Antibody Fv variants against a DUF1843 domain-containing protein

The target was a DUF1843 domain-containing protein, possibly a single domain of it. Its site comprised helical surfaces and a short connecting loop. All structures and outcomes here were computed, and none was measured.

Target sequence: MENESTLEHETTLEHALDVAKANHKQAQKLLEQAIAANASGDVTDQRVEQLRGLLTVATEDLQRVMREQ

Starting Fv: VH: QVQLQQSGPRLVRPSQTLSLTCAISGDSVSSSDAYWSWIRQSPSRGLEWLGRTYKSSRWKNDYAVSVKSRITVNPDTSRNQFTLQLNSVTPEDTALYYCARESAESSGDLSNYFDYWGQGTLVTVSS VL: QSALTQPASVSGSPGQSITISCTGTSSDVLFLNFVNWYQQHPDKAPKVLLYEASKRPSGVSSRFSGSKSGNTASLTISGLQAEDQADYHCSSETDNDNWVFGGGTKLTVL

Computed backbone of the complex, before any changes:
């Protein structure tokens, strides 16, 4: 009974970590692509700044989830 | 106030080109703060984003994979409007078509959303 | 199938709270942190309720709130009113600068 509740909690945390890692990796990739495209004039400065903010949020979320493990 | 007014034919024959126009008032199609999109809605597929045009240092387009071989979205700065052309239509392209502006709520926000929509145009593709 | 999954319908009584889920089903969807929610009444264009998962644009009632956990975003409508009877759509960007929408949820107020 107590073990079932603990296992469900641990499974939820493992899923949250997987999502946070995926988001962080995706945010890194998108920012790198946007910086390159911005240098050639294909992506706006505002979009690059949005993606820098997204990476910051994804990094903070990953750090928070890792601390909760 | 930003307003989007749609126009274009409501009946198109299979294999022809669907063409719609979205006229903008209260904003400029060349605004660096906005993206100009076409979105359609059908009972079987729900809301479906088709593509957009916008100006960075030059005019750019992004198109949904499902239609990218058939779609063109063009700005018209002299008339302050943008158009949808969808080639080689079939009955599966029958839908309610919207134009929409994509923008951020404020300059510090991290994502955009569709803040203004046209009135919608029901386009039927039929023999 | 959409990359974002919503229940086809939900229902509630006036004064109650209801929750509508939006679950990402593909790694191509750009963060449920940035899910947008739209309300659509019959014969009307969609209207944004929430952006960035939980932020409300100016003029949207505080009865609408949003959250996320894992790969699921949620829209909660508190103090349900007859006028809330509508379709609700979630949306997000993909990593190819495309937008996707969930299949939509019809809310019935009983």
């Amino acid at each position: 009974m107590e073990n079932e509740s603990t296992l469900e909690h641990e499974t939820t945390l493992e899923h949250a970590l997987d999502v946070a890692k995926a988001n962080h990796k995706q945010a890194q990739k998108l920012l790198e692509q946007a910086i390159a495209a911005n240098a050639s004039g294909d992506v706006t400065d505002q979009r690059v700044e949005q993606l820098r903010g997204l990476l910051t949020v994804a990094t903070e979320d990953l750090q928070r989830v890792m601390r909760e493990q | 106030q930003v307003q989007l007014q749609q126009s274009g034919p409501r009946l198109v024959r299979p294999s022809q080109t669907l063409s719609l126009t979205c006229a903008i008032s209260g904003d400029s199609v060349s605004s660096s703060d906005a993206y100009w999109s076409w979105i359609r809605q059908s009972p079987s597929r729900g809301l479906e984003w088709l593509g957009r045009t916008y100006k960075s240092s030059r005019w750019k387009n992004d198109y949904a994979v499902s239609v990218k071989s058939r779609i063109t979205v063009n700005p018209d700065t002299s008339r302050n409007q943008f158009t949808l052309q969808l080639n080689s239509v079939t009955p599966e392209d029958t839908a309610l078509y919207y134009c929409a502006r994509e923008s951020a709520e404020s300059s510090g926000d991290l994502s955009n959303y569709f803040d203004y929509w046209g009135q919608g145009t029901l386009v039927t593709v039929s023999s | 199938q959409s990359a974002l999954t919503q229940p086809a319908s939900v229902s509630g009584s006036p004064g109650q709270s209801i929750t509508i889920s939006c679950t990402g089903t593909s790694s191509d969807v750009l963060f449920l942190n940035f899910v947008n929610w739209y309300q659509q009444h019959p014969d009307k264009a969609p209207k944004v309720l929430l952006y960035e998962a939980s932020k409300r644009p100016s003029g949207v009632s505080s009865r609408f709130s949003g959250s996320k956990s894992g790969n699921t975003a949620s829209l909660t409508i508190s103090g349900l009113q007859a006028e809330d009877q509508a379709d609700y759509h979630c949306s997000s960007e993909t990593d190819n600068d495309n937008w996707v929408f969930g299949g939509g949820t019809k809310l019935t107020v009983l």

Numbering runs sequentially along each chain rather than by an antibody scheme. At the start, heavy-chain Ser56, Ser57, Arg58 and Lys60 in CDR-H2 met the target around its loop, from Ser40 to Thr44, while CDR-H3 touched target Gln50 and Gly53. The light chain lay against the helices and formed salt bridges with target Arg47. Each round mutated the best design so far, the incumbent.

Round 1. After heavy-chain Ser57Gly + Asp109Gly, the binder showed a predicted loss in affinity relative to the start, which remained the incumbent. Heavy-chain Ser57 had rested on target Gly41 and hydrogen-bonded to its backbone, while heavy-chain Asp109 had grazed target Gln50. The variant could not be placed reliably. Two glycines may have loosened the binding loops, but their effects were not separable.

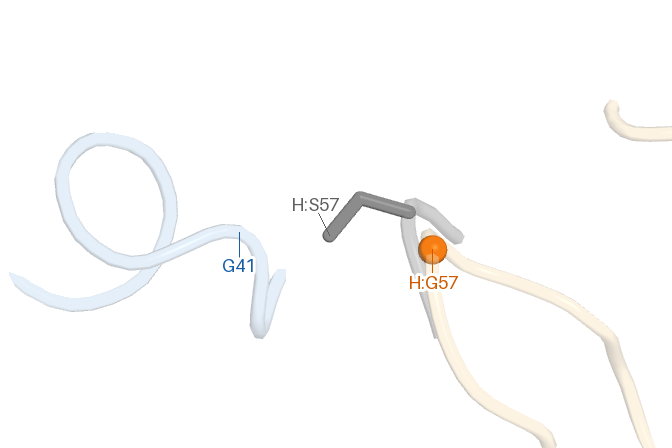
Heavy-chain Ser57Gly beside target Gly41, with the old side chain gray, the new one orange and the target blue. Each close-up shows one of several predicted models, with close polar atoms joined by dashes; the description keeps to bonds found in a majority of the models.

Round 2. Introducing heavy-chain Ser56Ala raised the predicted affinity, and this variant became the incumbent. Serine had hydrogen-bonded to the backbone of target Gly41 and touched Thr44. Alanine gave up that bond but packed against target Asp42, Val43 and Thr44, and heavy-chain Arg58 gained a backbone-to-backbone hydrogen bond with target Gly41. A small nonpolar side chain probably let the two loops fit together better.

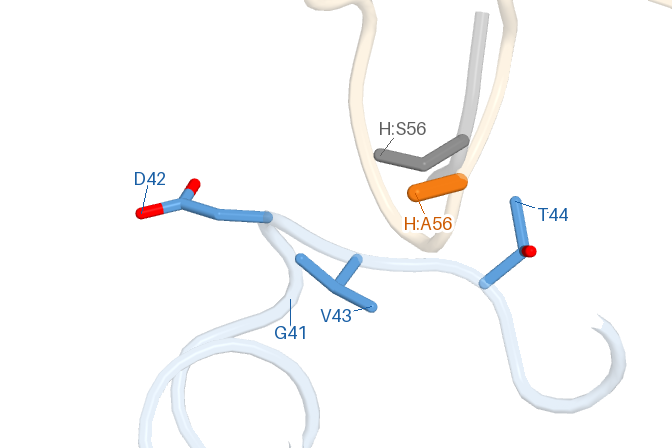
Heavy-chain Ser56Ala with target Gly41, Asp42, Val43 and Thr44.

Round 3. Following heavy-chain Ala56Ser + Leu110Val, the Fv was predicted to bind far more weakly, and the incumbent stayed. The alanine had packed against target Asp42 through Thr44, and the leucine against target Gly53. No dependable pose emerged to show the new contacts. Undoing round 2 probably explained part of the loss, and the shorter, branched valine may have added to it.

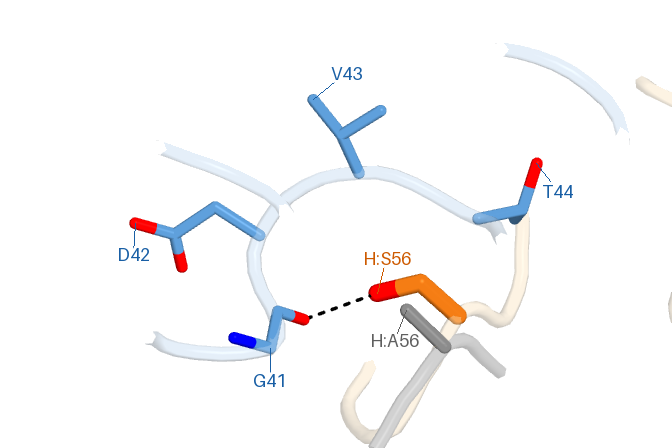
Heavy-chain Ala56Ser with the target loop from Gly41 to Thr44.

Round 4. The binder carrying heavy-chain Ala56Ser + light-chain Asp95Leu fell far short of the incumbent in modelled binding and was dropped. Serine regained its bond to target Gly41 but left Asp42, and heavy-chain Arg58 lost its hydrogen bonds to the backbones of target Ser40 and Gly41. Leucine lay against target Gln26 and Leu30 but could not reproduce the aspartate's hydrogen bond to Gln26. Both chains thus lost polar contacts, and either mutation could have contributed.

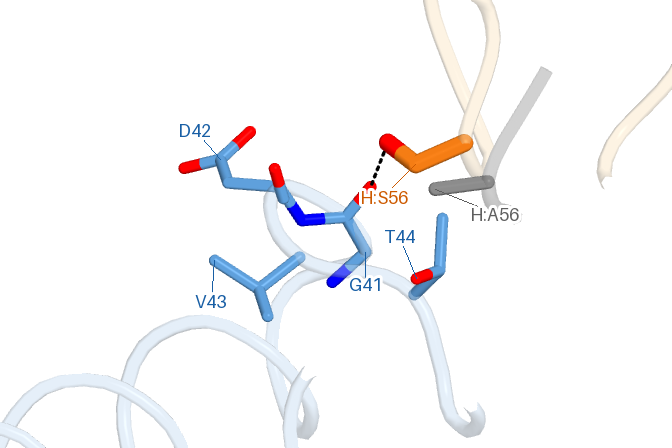
Heavy-chain Ala56Ser beside target Gly41, Asp42, Val43 and Thr44.

Round 5. When heavy-chain Ala56Thr was applied, computed binding weakened, so alanine was retained. Like serine, threonine hydrogen-bonded to target Gly41 and touched Val43 and Thr44 without packing against Asp42. Heavy-chain Ser57 and Arg58 both lost their backbone bonds to target Gly41. A larger, hydroxyl-bearing side chain here seemed to make its own bond at its neighbours' expense.

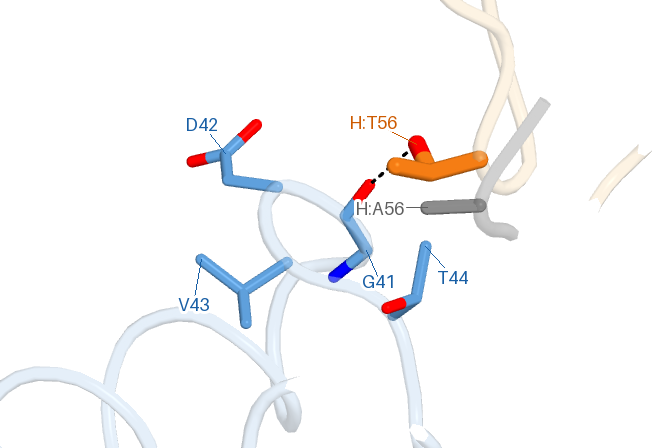
Heavy-chain Ala56Thr with target Gly41 through Thr44.

Round 6. According to the structural model, light-chain Asp97Leu left binding about the same, and the incumbent stood. The aspartate only brushed target Arg47 in this incumbent, and leucine found no lasting contact. Elsewhere, light-chain Phe31 gained packing against target Leu54, while heavy-chain Arg52 came near the like charge of target Arg47. These shifts may have been minor or may have offset each other.

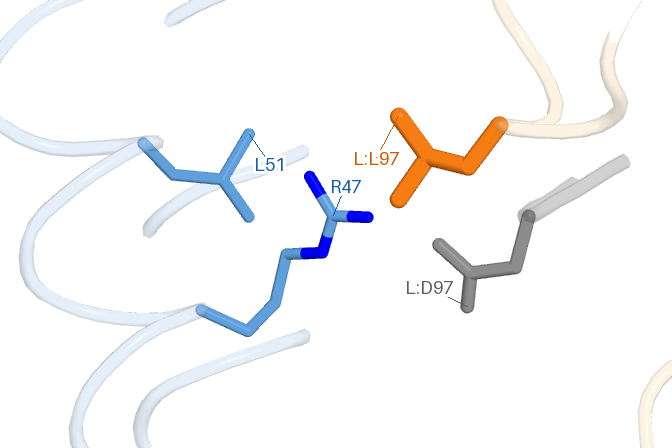
Light-chain Asp97Leu with target Arg47 and Leu51.

Round 7. After heavy-chain Lys55His + Arg58Asp, the binder showed a large predicted loss in affinity and was set aside. The lysine had scarcely reached target Thr44, but the arginine had hydrogen-bonded to target Ser40 and Gly41 and formed a salt bridge with Asp42. The variant's pose was uncertain. Placing a negative charge near target Asp42 was the likelier cause, although that mutation was not tested alone.

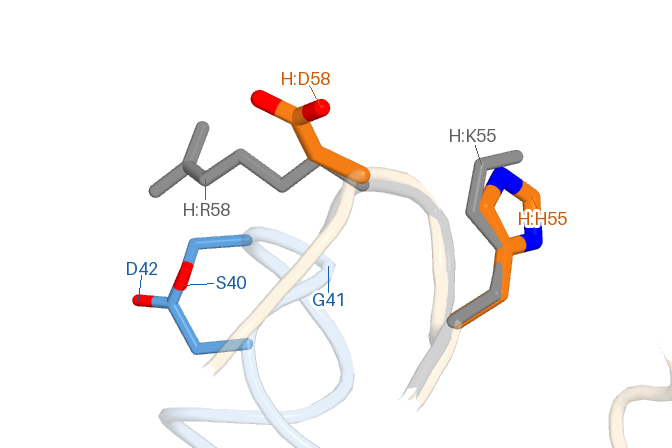
Heavy-chain Lys55His + Arg58Asp with target Ser40, Gly41 and Asp42.

Round 8. Introducing heavy-chain Ala34Ile + Asp109Ser raised the computed affinity, and both mutations were carried forward. Heavy-chain position 34 made no stable target contact before or after, and serine skimmed target Gln50 just as aspartate had. Elsewhere, heavy-chain Asp33 gained packing against target Gln46 and light-chain Asp95 against target Gln26, while heavy-chain Tyr35 lost a hydrogen bond to target Thr44. The mutated residues' own contacts did not explain the gain.

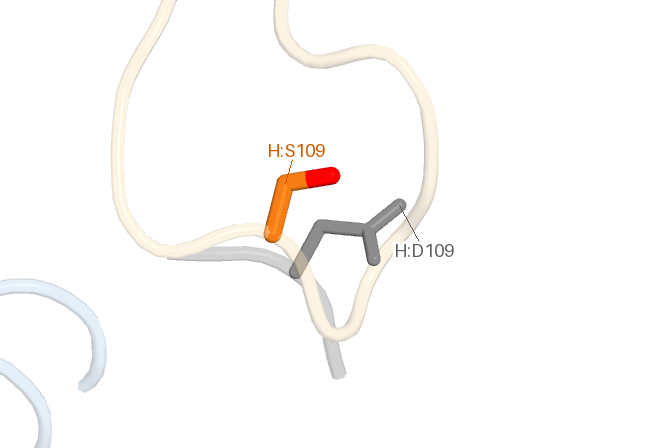
Heavy-chain Asp109Ser, with no target residue near enough to be drawn.

Round 9. Following heavy-chain Asp33Thr + Ser109Leu, the Fv was predicted to bind more weakly, and neither mutation was kept. Threonine made only glancing contact with target Gln46, where aspartate had packed, and leucine engaged target Gln50 no more than serine had. Heavy-chain Tyr35 recovered its bond to target Thr44, and light-chain Asp95 gained contact with target Leu30. The looser contact with target Gln46 may have outweighed these gains, though a cost from leucine could not be excluded.

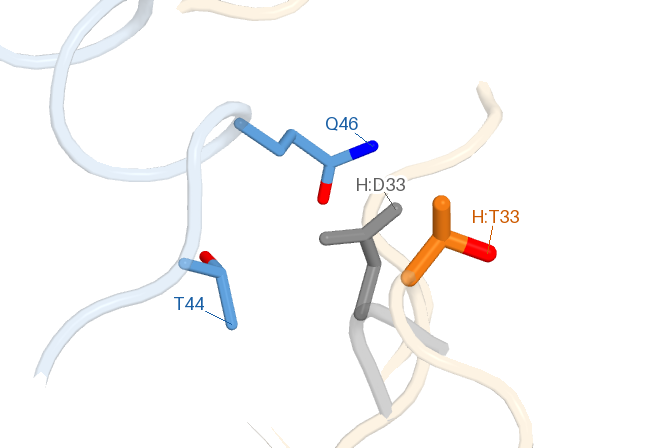
Heavy-chain Asp33Thr with target Thr44 and Gln46.

Round 10. The binder carrying light-chain Asp95Pro roughly matched the incumbent in modelled binding and did not replace it. Aspartate had packed against and hydrogen-bonded to target Gln26, whereas proline only grazed target Gln26 and Leu30. That hydrogen bond apparently added little, perhaps because water could satisfy the same groups.

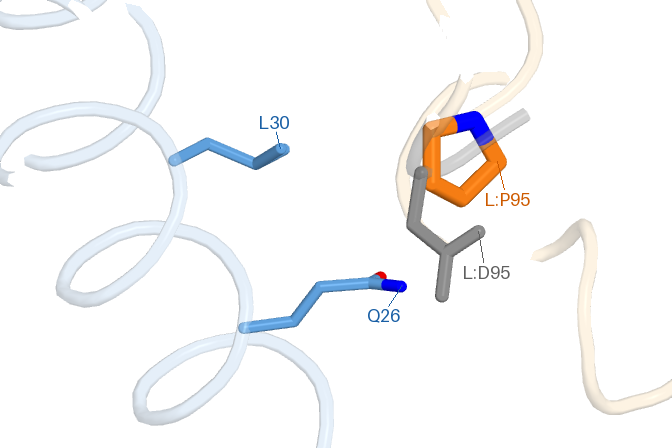
Light-chain Asp95Pro with target Gln26 and Leu30.

Round 11. When heavy-chain Arg58Tyr + light-chain Asp95Glu was applied, predicted binding weakened, and the incumbent held. Tyrosine leaned on target Gly41 without the arginine's hydrogen bonds or salt bridge, and heavy-chain Tyr54 lost its bond to the backbone of target Asp42. Glutamate still touched target Gln26 but traded the hydrogen bond for a salt bridge with target Lys29. The new charge pair seemed unable to repay the losses at the loop.

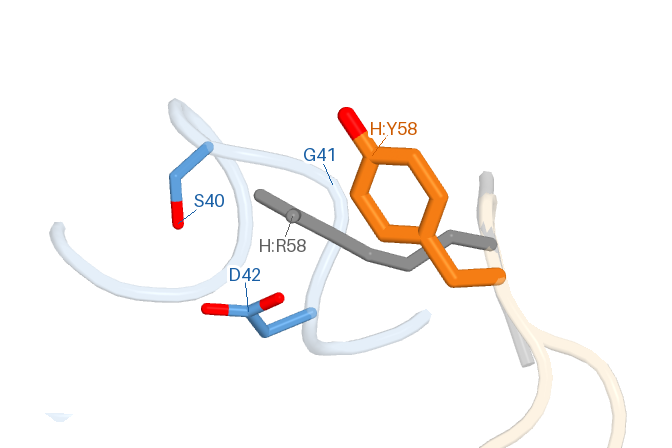
Heavy-chain Arg58Tyr with target Ser40, Gly41 and Asp42.

Round 12. In the structural model, heavy-chain Tyr35Phe + light-chain Asp97Pro greatly decreased binding, and the pair was discarded. Tyrosine had lightly touched target Thr44 and Arg47, and phenylalanine kept only the first contact. Proline made no lasting contact, removing the salt bridge that aspartate formed with target Arg47 in this incumbent. Light-chain Asp95 also lost packing against target Gln26. Since leucine had been tolerated at light-chain position 97 earlier, proline's rigid backbone or the missing tyrosine hydroxyl may have mattered alongside charge.

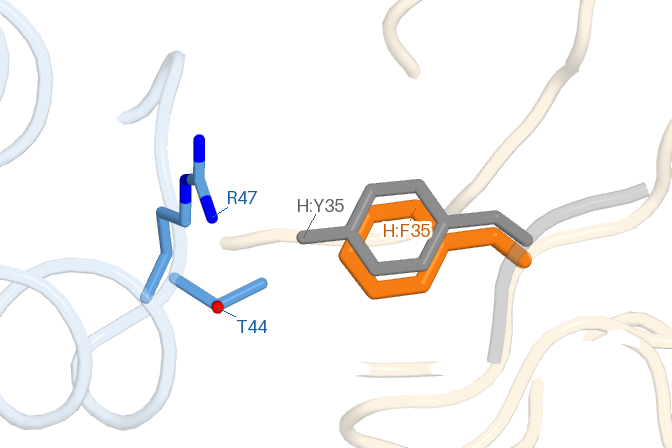
Heavy-chain Tyr35Phe with target Thr44 and Arg47.

Round 13. After light-chain Asp95Glu, predicted affinity was about level with that of the incumbent, which stayed. Contacts with target Gln26 gave way to a salt bridge with target Lys29 and packing against target Leu30, apparently an even exchange. This pointed to heavy-chain Arg58Tyr as the source of the loss in round 11.

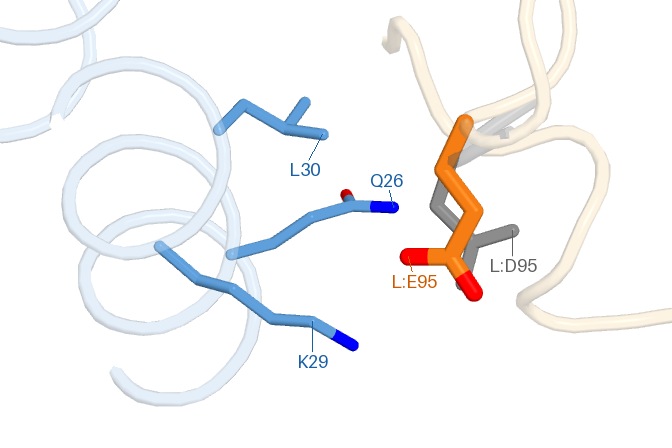
Light-chain Asp95Glu with target Gln26, Lys29 and Leu30.

Round 14. Introducing heavy-chain Arg58Ile lowered the computed affinity, so arginine remained. Its hydrogen bonds and salt bridge were replaced by marginal contact with target Gly41 and Asp42, and heavy-chain Ala56 no longer packed against target Asp42. This single mutation supported the inference that the loop's exposed backbone and acidic side chain suited a long, positively charged hydrogen-bond donor.

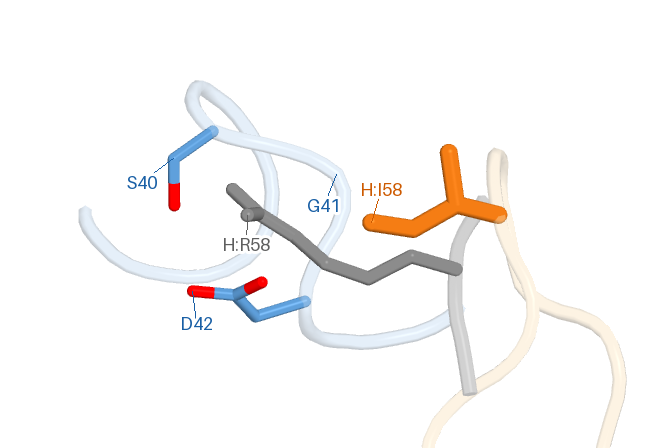
Heavy-chain Arg58Ile with target Ser40, Gly41 and Asp42.

Round 15. Following heavy-chain Leu110Ile + light-chain Asn33Ser, the Fv was predicted to bind about as strongly as before, and the incumbent was unchanged. Isoleucine covered target Gly53 as leucine had. Serine lost the asparagine's faint contact with target Val57, which had probably contributed little.

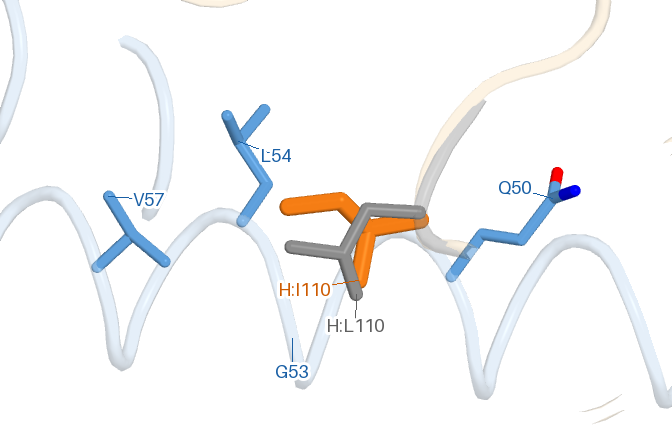
Heavy-chain Leu110Ile with target Gln50, Gly53, Leu54 and Val57.

Round 16. The binder carrying heavy-chain Leu110Asn + light-chain Asn33Met outperformed the incumbent in modelled binding and replaced it. The new heavy-chain asparagine kept the packing against target Gly53. Methionine lay across target Val57, Ala58 and Asp61, where its predecessor had hardly reached Val57, and light-chain Phe34 also gained contact with target Val57. A long, flexible, nonpolar side chain plausibly buried more of this helix, although neither mutation was tested alone.

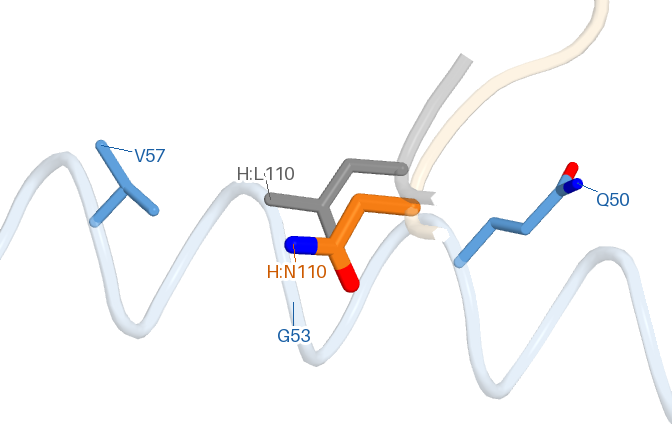
Heavy-chain Leu110Asn with target Gln50, Gly53 and Val57.

Round 17. When heavy-chain Asp33Glu + Tyr35Glu was applied, predicted binding weakened, and the incumbent was kept. Heavy-chain Glu33 still packed against target Gln46 but lacked the aspartate's hydrogen bond to target Thr44. Heavy-chain Glu35 lost the tyrosine's slight contacts with target Thr44 and Arg47 and formed no salt bridge. Light-chain Val29 also lost contact with target Val19. The longer acid, the missing ring or both may have disturbed the fit.

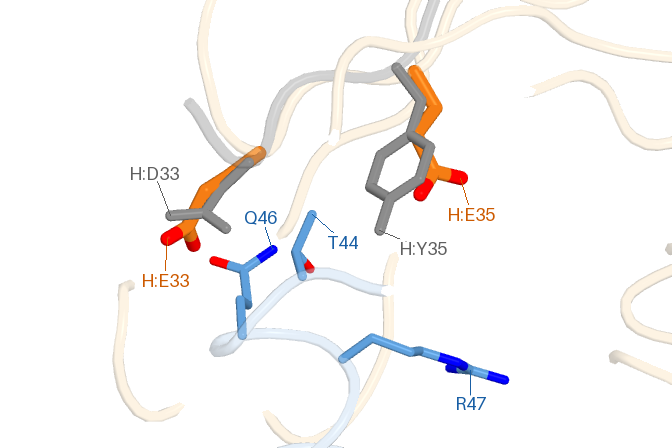
Heavy-chain Asp33Glu + Tyr35Glu with target Thr44, Gln46 and Arg47.

The best design overall came from round 16 and carried heavy-chain Ala34Ile + Ser56Ala + Asp109Ser + Leu110Asn with light-chain Asn33Met. It was predicted to bind far better than the start, with moderate confidence in its modelled interface.

Final Fv: VH: QVQLQQSGPRLVRPSQTLSLTCAISGDSVSSSDIYWSWIRQSPSRGLEWLGRTYKASRWKNDYAVSVKSRITVNPDTSRNQFTLQLNSVTPEDTALYYCARESAESSGSNSNYFDYWGQGTLVTVSS VL: QSALTQPASVSGSPGQSITISCTGTSSDVLFLMFVNWYQQHPDKAPKVLLYEASKRPSGVSSRFSGSKSGNTASLTISGLQAEDQADYHCSSETDNDNWVFGGGTKLTVL

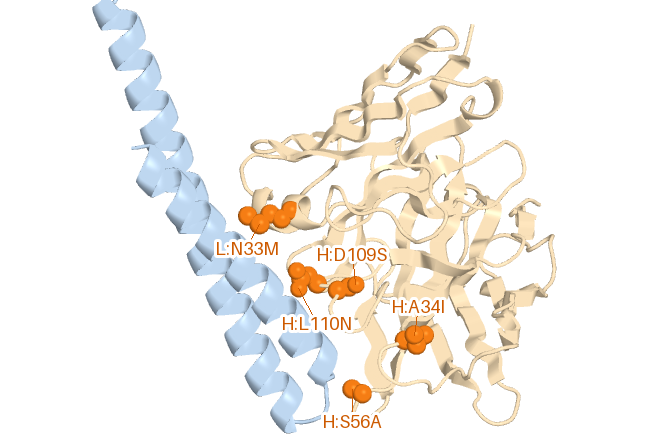
The final complex, with the target pale blue, the binder pale orange and side chains that differ from the start as orange spheres.

At the target loop, the predictions favored a small nonpolar alanine at heavy-chain position 56, backbone bonds from heavy-chain Ser57 and Arg58 to target Gly41, and positive heavy-chain Arg58 and Lys60 beside target Asp42. Along the helices they favored nonpolar cover from light-chain Val29, Leu30, Phe31, Phe34 and probably Met33. Polar contacts completed the interface: heavy-chain Asp33 with target Thr44, heavy-chain Asn112 with target Gln50, and light-chain Glu93 with target Arg47. Several of these positions were never varied, so their roles rested on modelled contacts alone. Light-chain position 95 accepted proline or glutamate, and heavy-chain position 110 accepted isoleucine or asparagine in paired mutations.

The predictions disfavored serine or threonine at heavy-chain position 56 and every tested replacement of heavy-chain Arg58. Paired mutations gave less certain warnings against adding glycines to the heavy-chain loops, replacing heavy-chain Asp33 or Tyr35, and placing proline at light-chain position 97.